Fitting an antibody to a carrier domain

A protein surface that mixes exposed hydrocarbon with acidic side chains and open backbone poses a chemical problem: a binder must cover the greasy parts without stranding polar groups away from water. Here that surface belongs to the carrier domain of nonribosomal peptide synthetase 2 from Cochliobolus heterostrophus, and the binder is an antibody Fv. All structures and binding effects described here are computed, not measured.

Target sequence: EQWSKQEEKLRDVMLEALGADHESMSKNTSFYELGMDSISVIGVTQSLKQSGFTKVTTSMILQCPTIRRLAKSLAANS

Starting antibody: VH: QVQLVQSGAEVRKPGASVKVSCKASGDTSGISFFSWVRQAPGQGLEWMGSIVHGYDVTAYAQKFQGRVTITADESTSTAYMELSSLRSEDTAIYYCARSDVPYLYFDSWGKGTLVTVSS VL: DIQMTQSPSTLSASIGDRVTITCRASEGIYKRFAWYQQKPGKAPKLLIYKASTLQSGAPSRFSGSGSGTDFTLTISSLQPDDFATYYCQQYLYKQWTFGGGTKLEIK

Backbone model:
């Protein structure tokens, strides 16, 4: 499966923030399955903003909780 | 570097309440996650609850649900923990600890506040 | 709740020894796992986070390993400053559970 540079960057930030293994995340893996919850999503949002995804919101992540869906949502807003 | 300064030791009788403060100073530019962890004499560490500063989002350990209230004052970078219906078993050192969200491991700790509950 | 089982509860060792402390989670926690060091009368201090990342300023003789449920703290050559109590901790979900501690004593 091929990953765009944006998708790879999103994955790397999410793995770091959620403390998950690289092998545990596909483009369709739910962040909730990796331990994201109402507290950690706040920090995930901040980490993504600090990494250059300045338009990301907590609501966006909660509604698009996979790399595929989040990347699509971010691309639609560019 | 974040420094955490806690309020001084407290003595209480059974049935009373106690409120301990924890003021953060230094590099607090990130979103602070404040946690309270206690340690009874000769015992291990016990997480009590946490708050995300600025978001008023809390989590409490089930053991303390209903007895502990954690709050924060954004203007002073201070977190508070109030424990009610005190019992002798609540005699412990109460630590505050902080992390940057999302990392959530405790990279800064206060020196602890001794709370003694005796009749 | 996720339980953290630490072993041994007490360990006697000599300066220069290789020391291993283990911790087991009751369910998978990925690498959302930390080790803390605590000396008598002092607050705990973060030693290792994300299972294997050494905290800035911690001695390189400390190392951590593991993922999922089984985690290990290793001190490659024990020094006098290392006699302390060590606690493991998970930080998955909203539970922040600690192990019972391992007291490392001079033999």
């Amino acid at each position: 499966e091929q990953w765009s540079k944006q998708e790879e960057k999103l994955r790397d930030v999410m793995l770091e923030a959620l403390g998950a293994d690289h092998e545990s995340m596909s483009k369709n893996t739910s962040f909730y399955e990796l331990g994201m919850d109402s507290i950690s999503v706040i920090g995930v949002t901040q980490s993504l903003k600090q990494s250059g995804f300045t338009k990301v919101t907590t609501s966006m992540i909660l509604q698009c909780p996979t790399i595929r869906r989040l990347a699509k949502s971010l691309a639609a807003n560019s | 570097q974040v420094q955490l300064v806690q309020s001084g030791a407290e003595v209480r009788k059974p049935g009373a309440s106690v409120k301990v403060s924890c003021k953060a100073s230094g590099d607090t530019s990130g979103i602070s996650f404040f946690s309270w962890v206690r340690q009874a004499p000769g015992q291990g560490l016990e997480w009590m609850g946490s708050i995300v500063h600025g978001y008023d989002v809390t989590a409490y350990a089930q053991k303390f649900q209903g007895r502990v209230t954690i709050t924060a004052d954004e203007s002073t970078s201070t977190a508070y923990m109030e424990l009610s219906s005190l019992r002798s078993e609540d005699t412990a050192i109460y630590y505050c600890a902080r992390s940057d969200v999302p990392y959530l491991y405790f990279d800064s700790w206060g020196k602890g506040t001794l709370v003694t509950v005796s009749s | 709740d996720i339980q953290m089982t630490q072993s041994p509860s007490t360990l006697s060792a000599s300066i220069g020894d290789r020391v291993t402390i283990t911790c087991r989670a009751s369910e998978g926690i990925y690498k959302r796992f930390a080790w803390y060091q605590q000396k008598p009368g002092k607050a705990p201090k973060l030693l290792i986070y994300k299972a294997s990342t050494l905290q800035s300023g911690a001695p390189s003789r400390f190392s951590g390993s593991g993922s999922g449920t089984d985690f290990t703290l290793t001190i490659s050559s024990l020094q006098p400053d290392d006699f302390a109590t060590y606690y493991c901790q998970q930080y998955l979900y909203k539970q922040w559970t600690f192990g019972g501690g391992t007291k490392l004593e001079i033999k």

Heavy and light chain residues carry the prefixes H: and L:, numbered sequentially along each chain; target residues have no prefix. The heavy chain mainly faces the helix running from I39 to Q50, while the light chain covers E16 to D21 and E33 to I39. Each round modifies the running best, which changes only when a variant improves on it.

Round 1 makes the substitutions H:P102Q, L:L92Y and L:Y93S. The proline, in CDR-H3, rests against G43 and S47, and both CDR-L3 residues touch G35. Predicted binding is much stronger, and this becomes the running best. H:Q102 lies along G43 and Q46 and hydrogen bonds to S47 and Q50, which proline's side chain cannot do. L:Y92 contacts L34 and G35 and bonds to the backbone of E33 and G35, while L:S93 only grazes the target. The added hydrogen bonds plausibly help, though the credit is shared.

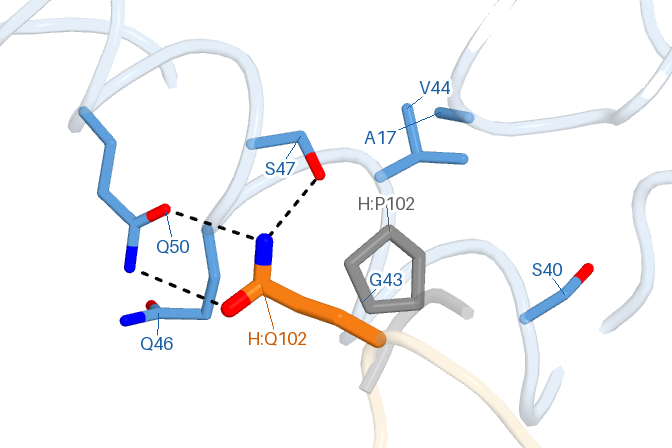
H:P102Q near G43, Q46, S47 and Q50, with the old side chain gray, the new one orange and target residues blue. Here and below, any dashes link polar atoms that lie close in one sampled model; a bond that most other predictions lack is treated as absent in the text.

Round 2 combines H:H53L, H:Y103R, H:F106L and L:Y30F. Only L:Y30, in CDR-L1, is in regular contact, touching A20, S24 and L34. Predicted affinity increases, and all four are carried forward. L:F30 keeps those neighbors and adds G19 and D21, perhaps settling closer without the hydroxyl. The heavy chain replacements make no lasting contact, but could contribute indirectly.

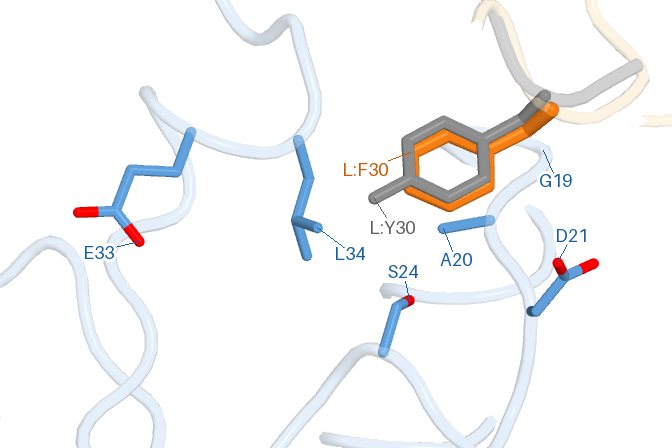
L:Y30F among G19, A20, D21, S24 and L34.

Round 3 tries H:F33P, H:Q102N and L:K50P. H:F33 covers I39, H:Q102 bonds to S47 and Q50, and L:K50 forms a salt bridge with E16. The variant is expected to be a far weaker binder. Neither proline engages the target, and asparagine, one methylene shorter than glutamine, loses the hydrogen bonds. Any of these losses could matter.

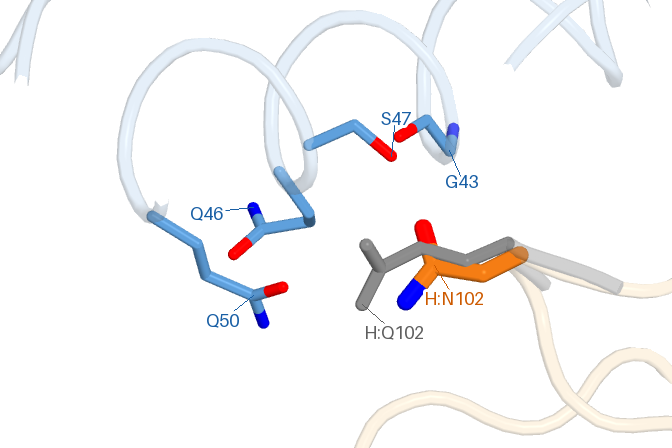
H:Q102N beside Q46, S47 and Q50.

Round 4 introduces H:L104F, L:F30L and L:S93N, where the old residues touch S40, span G19 to L34, and brush D37, respectively. Predicted binding is weaker. H:F104 additionally reaches I39 and L:N93 stays peripheral, but L:L30 retains only A20 and L34. Leucine probably covers this patch less well than a flat ring.

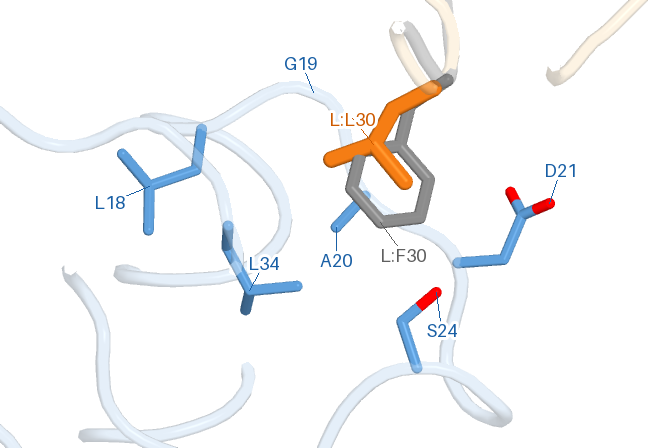
L:F30L near G19, A20, D21, S24 and L34.

Round 5 brings H:S99A, L:R32K and L:W96L. The serine has no regular target contact, the arginine meets L18, and the tryptophan meets I39. Predicted affinity increases, giving a new running best. L:K32 still touches L18, H:A99 stays clear, and L:L96 lets go of I39, which L:K94 now contacts. These contacts do not readily explain the gain.

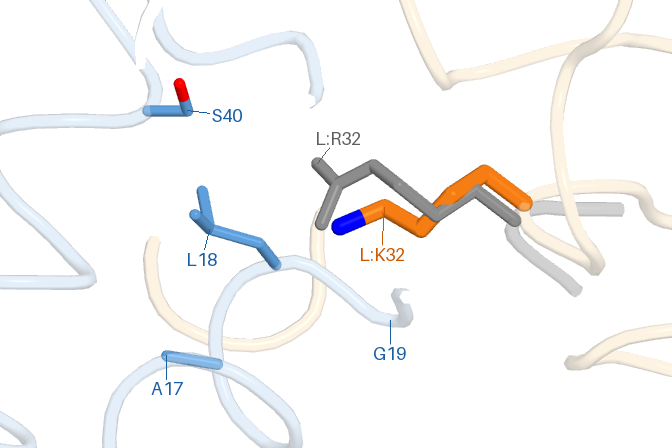
L:R32K next to L18 and G19.

Round 6 tests H:F33Y, H:A59G, H:L104I and L:F30L. H:F33 lies against I39, H:A59 skims it, H:L104 touches S40, and L:F30 covers its patch around A20. A weaker binder is expected. The first two positions keep their contacts, but H:I104 leaves S40 and L:L30 again loses G19, D21 and S24. Reduced coverage is a likely cause.

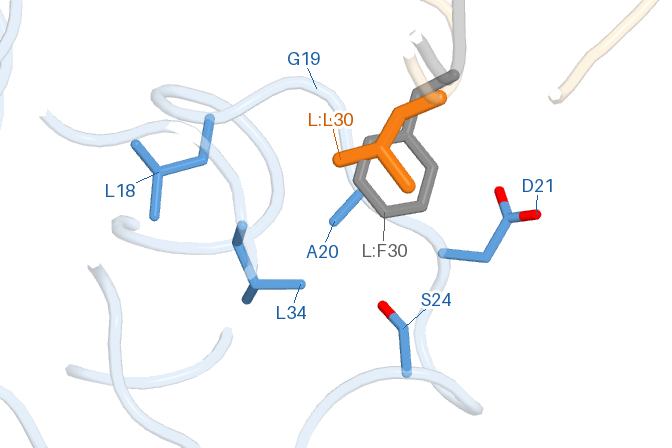
L:F30L with L18, G19, A20, D21, S24 and L34.

Round 7 applies H:F33W, H:L104H, L:F30V and L:K32T, at positions facing I39, S40, the A20 patch and L18. Predicted binding is much weaker. The complex cannot be modelled reliably, so the new contacts, and the cause, are unknown.

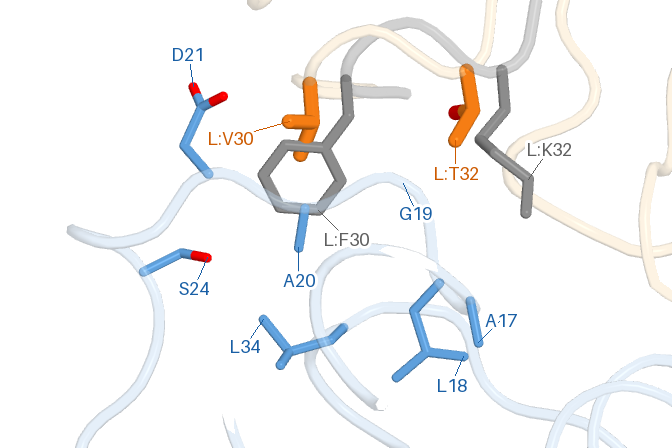
L:F30V and L:K32T near L18, G19, A20 and L34.

Round 8 makes H:I31M, H:F33Y, H:Y55R and H:V57L. The old residues line the helix: H:I31 at Q46, H:F33 at I39, H:Y55 at I42, and H:V57 across S38, I39 and I42. Predicted affinity decreases. H:M31 makes only glancing contact and H:L57 loses S38, while H:Y33 and H:R55 keep their partners. A charged arginine may be a poorer neighbor for the nonpolar I42 than tyrosine is.

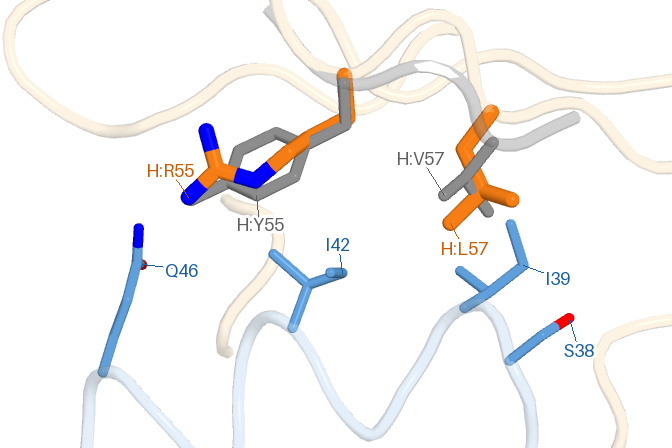
H:V57L and H:Y55R near S38, I39 and I42.

Round 9 combines H:L104V, L:F30Y and L:Y92D. These positions contact S40, the A20 patch, and the stretch from E33 to G35. This design is expected to be a much weaker binder. H:V104 and L:D92 both disengage, and L:Y30 loses S24 and L34. Valine is probably too short, and aspartate may be repelled by nearby E33 and backbone carbonyls.

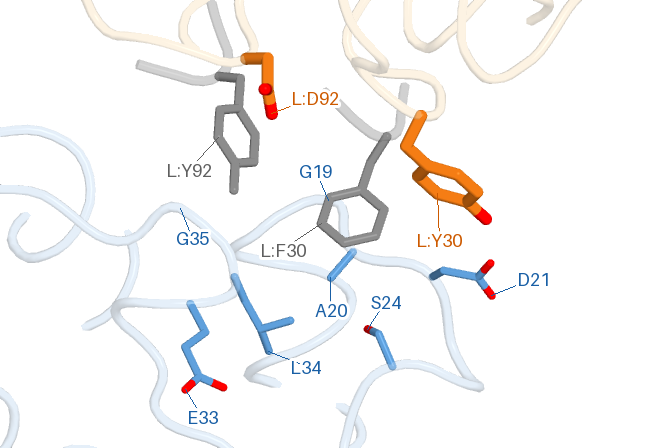
L:F30Y and L:Y92D near A20, S24, E33, L34 and G35.

Round 10 tries H:F33L, L:Y92G and L:Q95R. H:F33 covers I39, L:Y92 bonds to the backbone of E33 and G35, and L:Q95 has no regular partner. Predicted binding is essentially unchanged, and the running best stays. H:L33 still covers I39 and L:R95 stays clear. L:G92 gives up the tyrosine's hydrogen bonds, while L:K32 gains one to the L18 backbone. The tyrosine thus appears dispensable, unless other changes offset its loss.

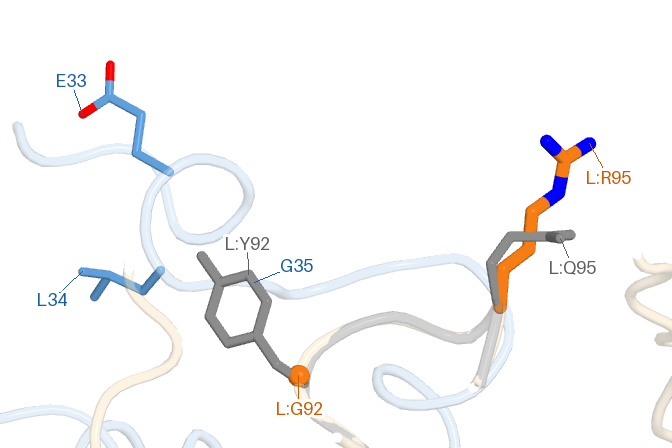
L:Y92G and L:Q95R with E33, L34 and G35.

Round 11 introduces H:A59V, L:F30T and L:K32L, replacing a marginal contact with I39, the ring over the A20 patch, and the lysine at L18. Predicted affinity decreases. H:V59 loses I39, and L:L32 touches L18 and G19. L:T30 and L:K31 gain hydrogen bonds to the backbone of L18 and G19, but the threonine abandons A20, D21, S24 and L34. The new bonds apparently do not repay the lost coverage.

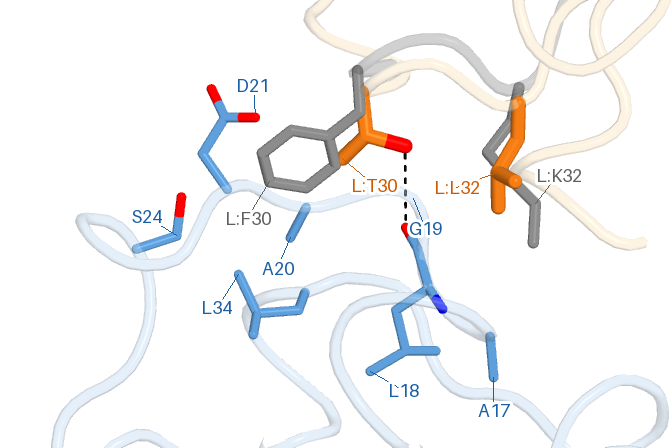
L:F30T and L:K32L near L18, G19, A20 and L34.

Round 12 tests H:I31V, H:Y55R and L:Y92W, whose predecessors meet Q46, I42, and E33 through G35. Predicted binding is weaker. Both heavy chain contacts persist, and L:W92 bonds to the backbone of L34 instead of E33 and G35. The contacts give no clear explanation, although H:Y55R also appeared in the weaker design of round 8.

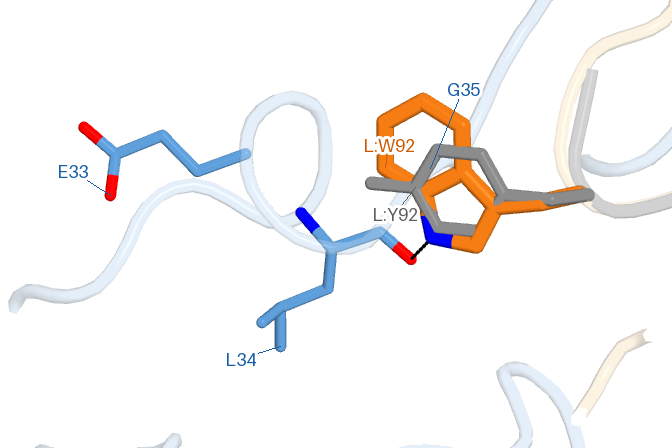
L:Y92W beside E33, L34 and G35.

Round 13 makes H:V52Y, H:V57I, H:T58I and H:V101Y. All three valines touch I42; H:V52 and H:V57 also meet I39, which the threonine skims. Predicted affinity decreases sharply, and no dependable binding geometry emerges. Tyrosines may be too bulky for these positions against the helix.

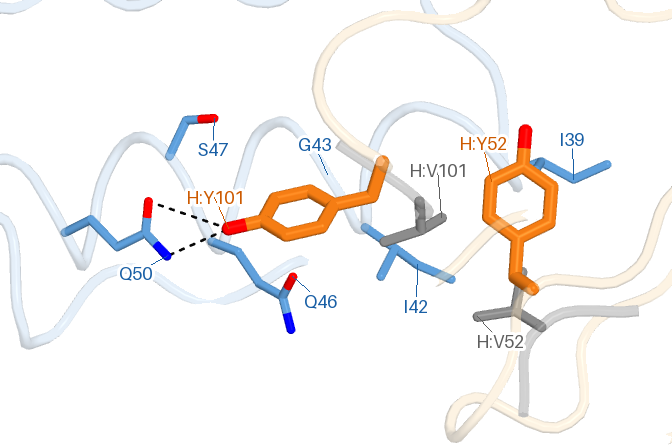
H:V101Y and H:V52Y near I39, I42, G43 and Q46.

Round 14 applies H:Y55L, H:A59T, H:L104Y and L:Y92R, at positions beside I42, I39, S40 and G35. A far weaker binder is expected. The antibody's placement is too uncertain for contacts to be read, so no single substitution can be blamed.

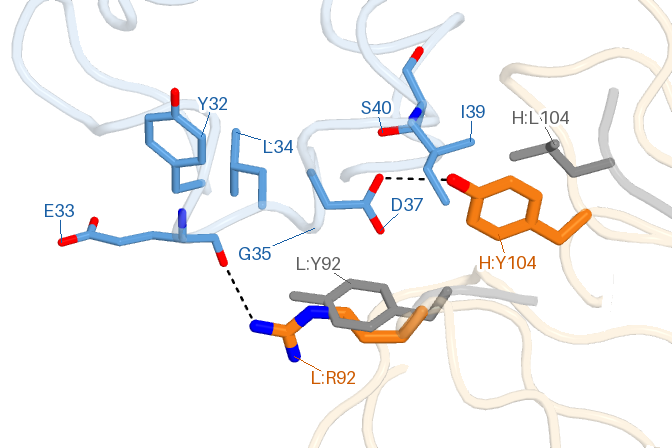
L:Y92R and H:L104Y near E33, G35, I39 and S40.

Round 15 combines H:I31Q, L:F30Y and L:K32H, where the old residues touch Q46, the A20 patch and L18. Predicted binding is much weaker. H:Q31 only grazes Q46, and L:Y30 keeps just A20 and S24, although L:H32 adds G19 and a bond to the L18 backbone. As in rounds 2 and 9, tyrosine covers less of the patch than phenylalanine, which may contribute.

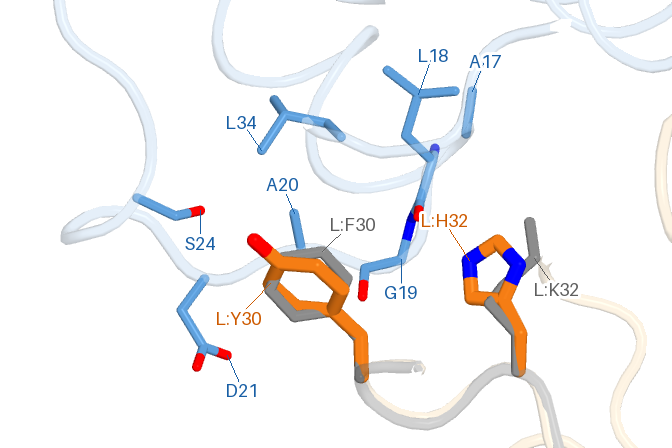
L:F30Y and L:K32H near L18, G19, A20 and S24.

Round 16 tries H:Q102N, H:L104V and L:K32V. The glutamine bonds to S47 and Q50, the leucine touches S40, and the lysine touches L18. Predicted affinity decreases greatly. H:N102 retains only G43, H:V104 disengages, and L:V32 shifts to G19; L:K94 also loses its hydrogen bonds to D37 and S38. The shorter side chains probably cannot reach their partners.

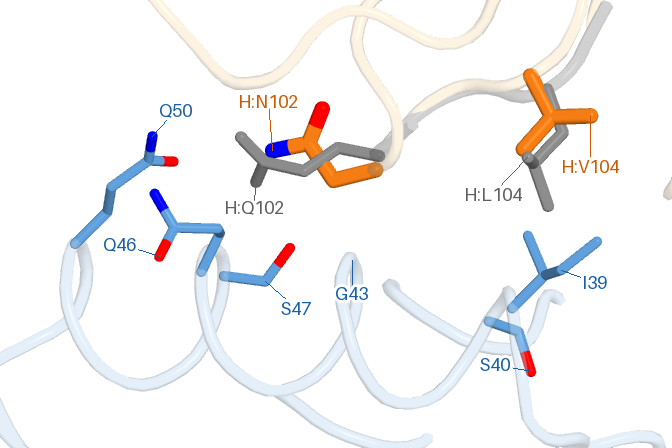
H:Q102N and H:L104V near S40, G43, S47 and Q50.

The overall best is the design from round 5, which also carries the substitutions of rounds 1 and 2. Its interface is modelled with confidence, and its predicted binding is far stronger than that of the starting antibody.

Final antibody: VH: QVQLVQSGAEVRKPGASVKVSCKASGDTSGISFFSWVRQAPGQGLEWMGSIVLGYDVTAYAQKFQGRVTITADESTSTAYMELSSLRSEDTAIYYCARADVQRLYLDSWGKGTLVTVSS VL: DIQMTQSPSTLSASIGDRVTITCRASEGIFKKFAWYQQKPGKAPKLLIYKASTLQSGAPSRFSGSGSGTDFTLTISSLQPDDFATYYCQQYYSKQLTFGGGTKLEIK

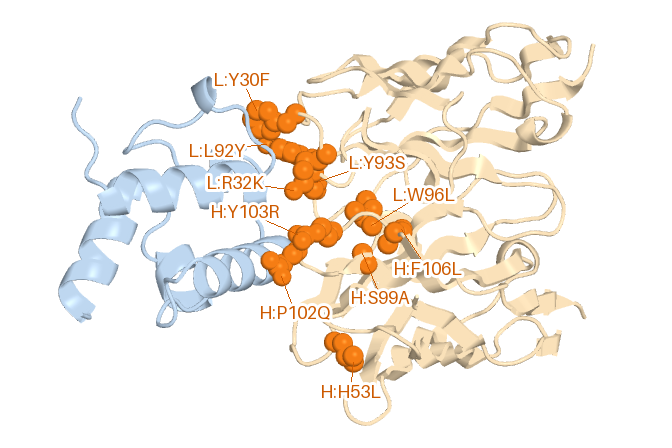
The final complex, with the target pale blue, the binder pale orange and side chains that differ from the start as orange spheres.

What the predictions favor must be read from substitutions made in groups, but patterns recur. The target's I39 and I42 suit nonpolar cover: phenylalanine or perhaps leucine at H:33, tyrosine at H:55, and compact valines at H:52, H:57 and H:101. Alongside them, isoleucine at H:31 meets Q46 and leucine at H:104 meets S40. S47 and Q50 favor a polar side chain with glutamine's reach at H:102, and the patch around A20 and L34 favors phenylalanine at L:30. Lysines at L:32, L:50 and L:94 serve L18, E16, and D37 with S38. Tyrosine fits L:92, though it seems less essential than its hydrogen bonds suggest.

The predictions argue against shortening H:102, replacing H:L104 or L:F30, crowding the helix with larger rings, and placing charge at H:55 or L:92. An extra backbone hydrogen bond is not expected to make up for lost side-chain coverage.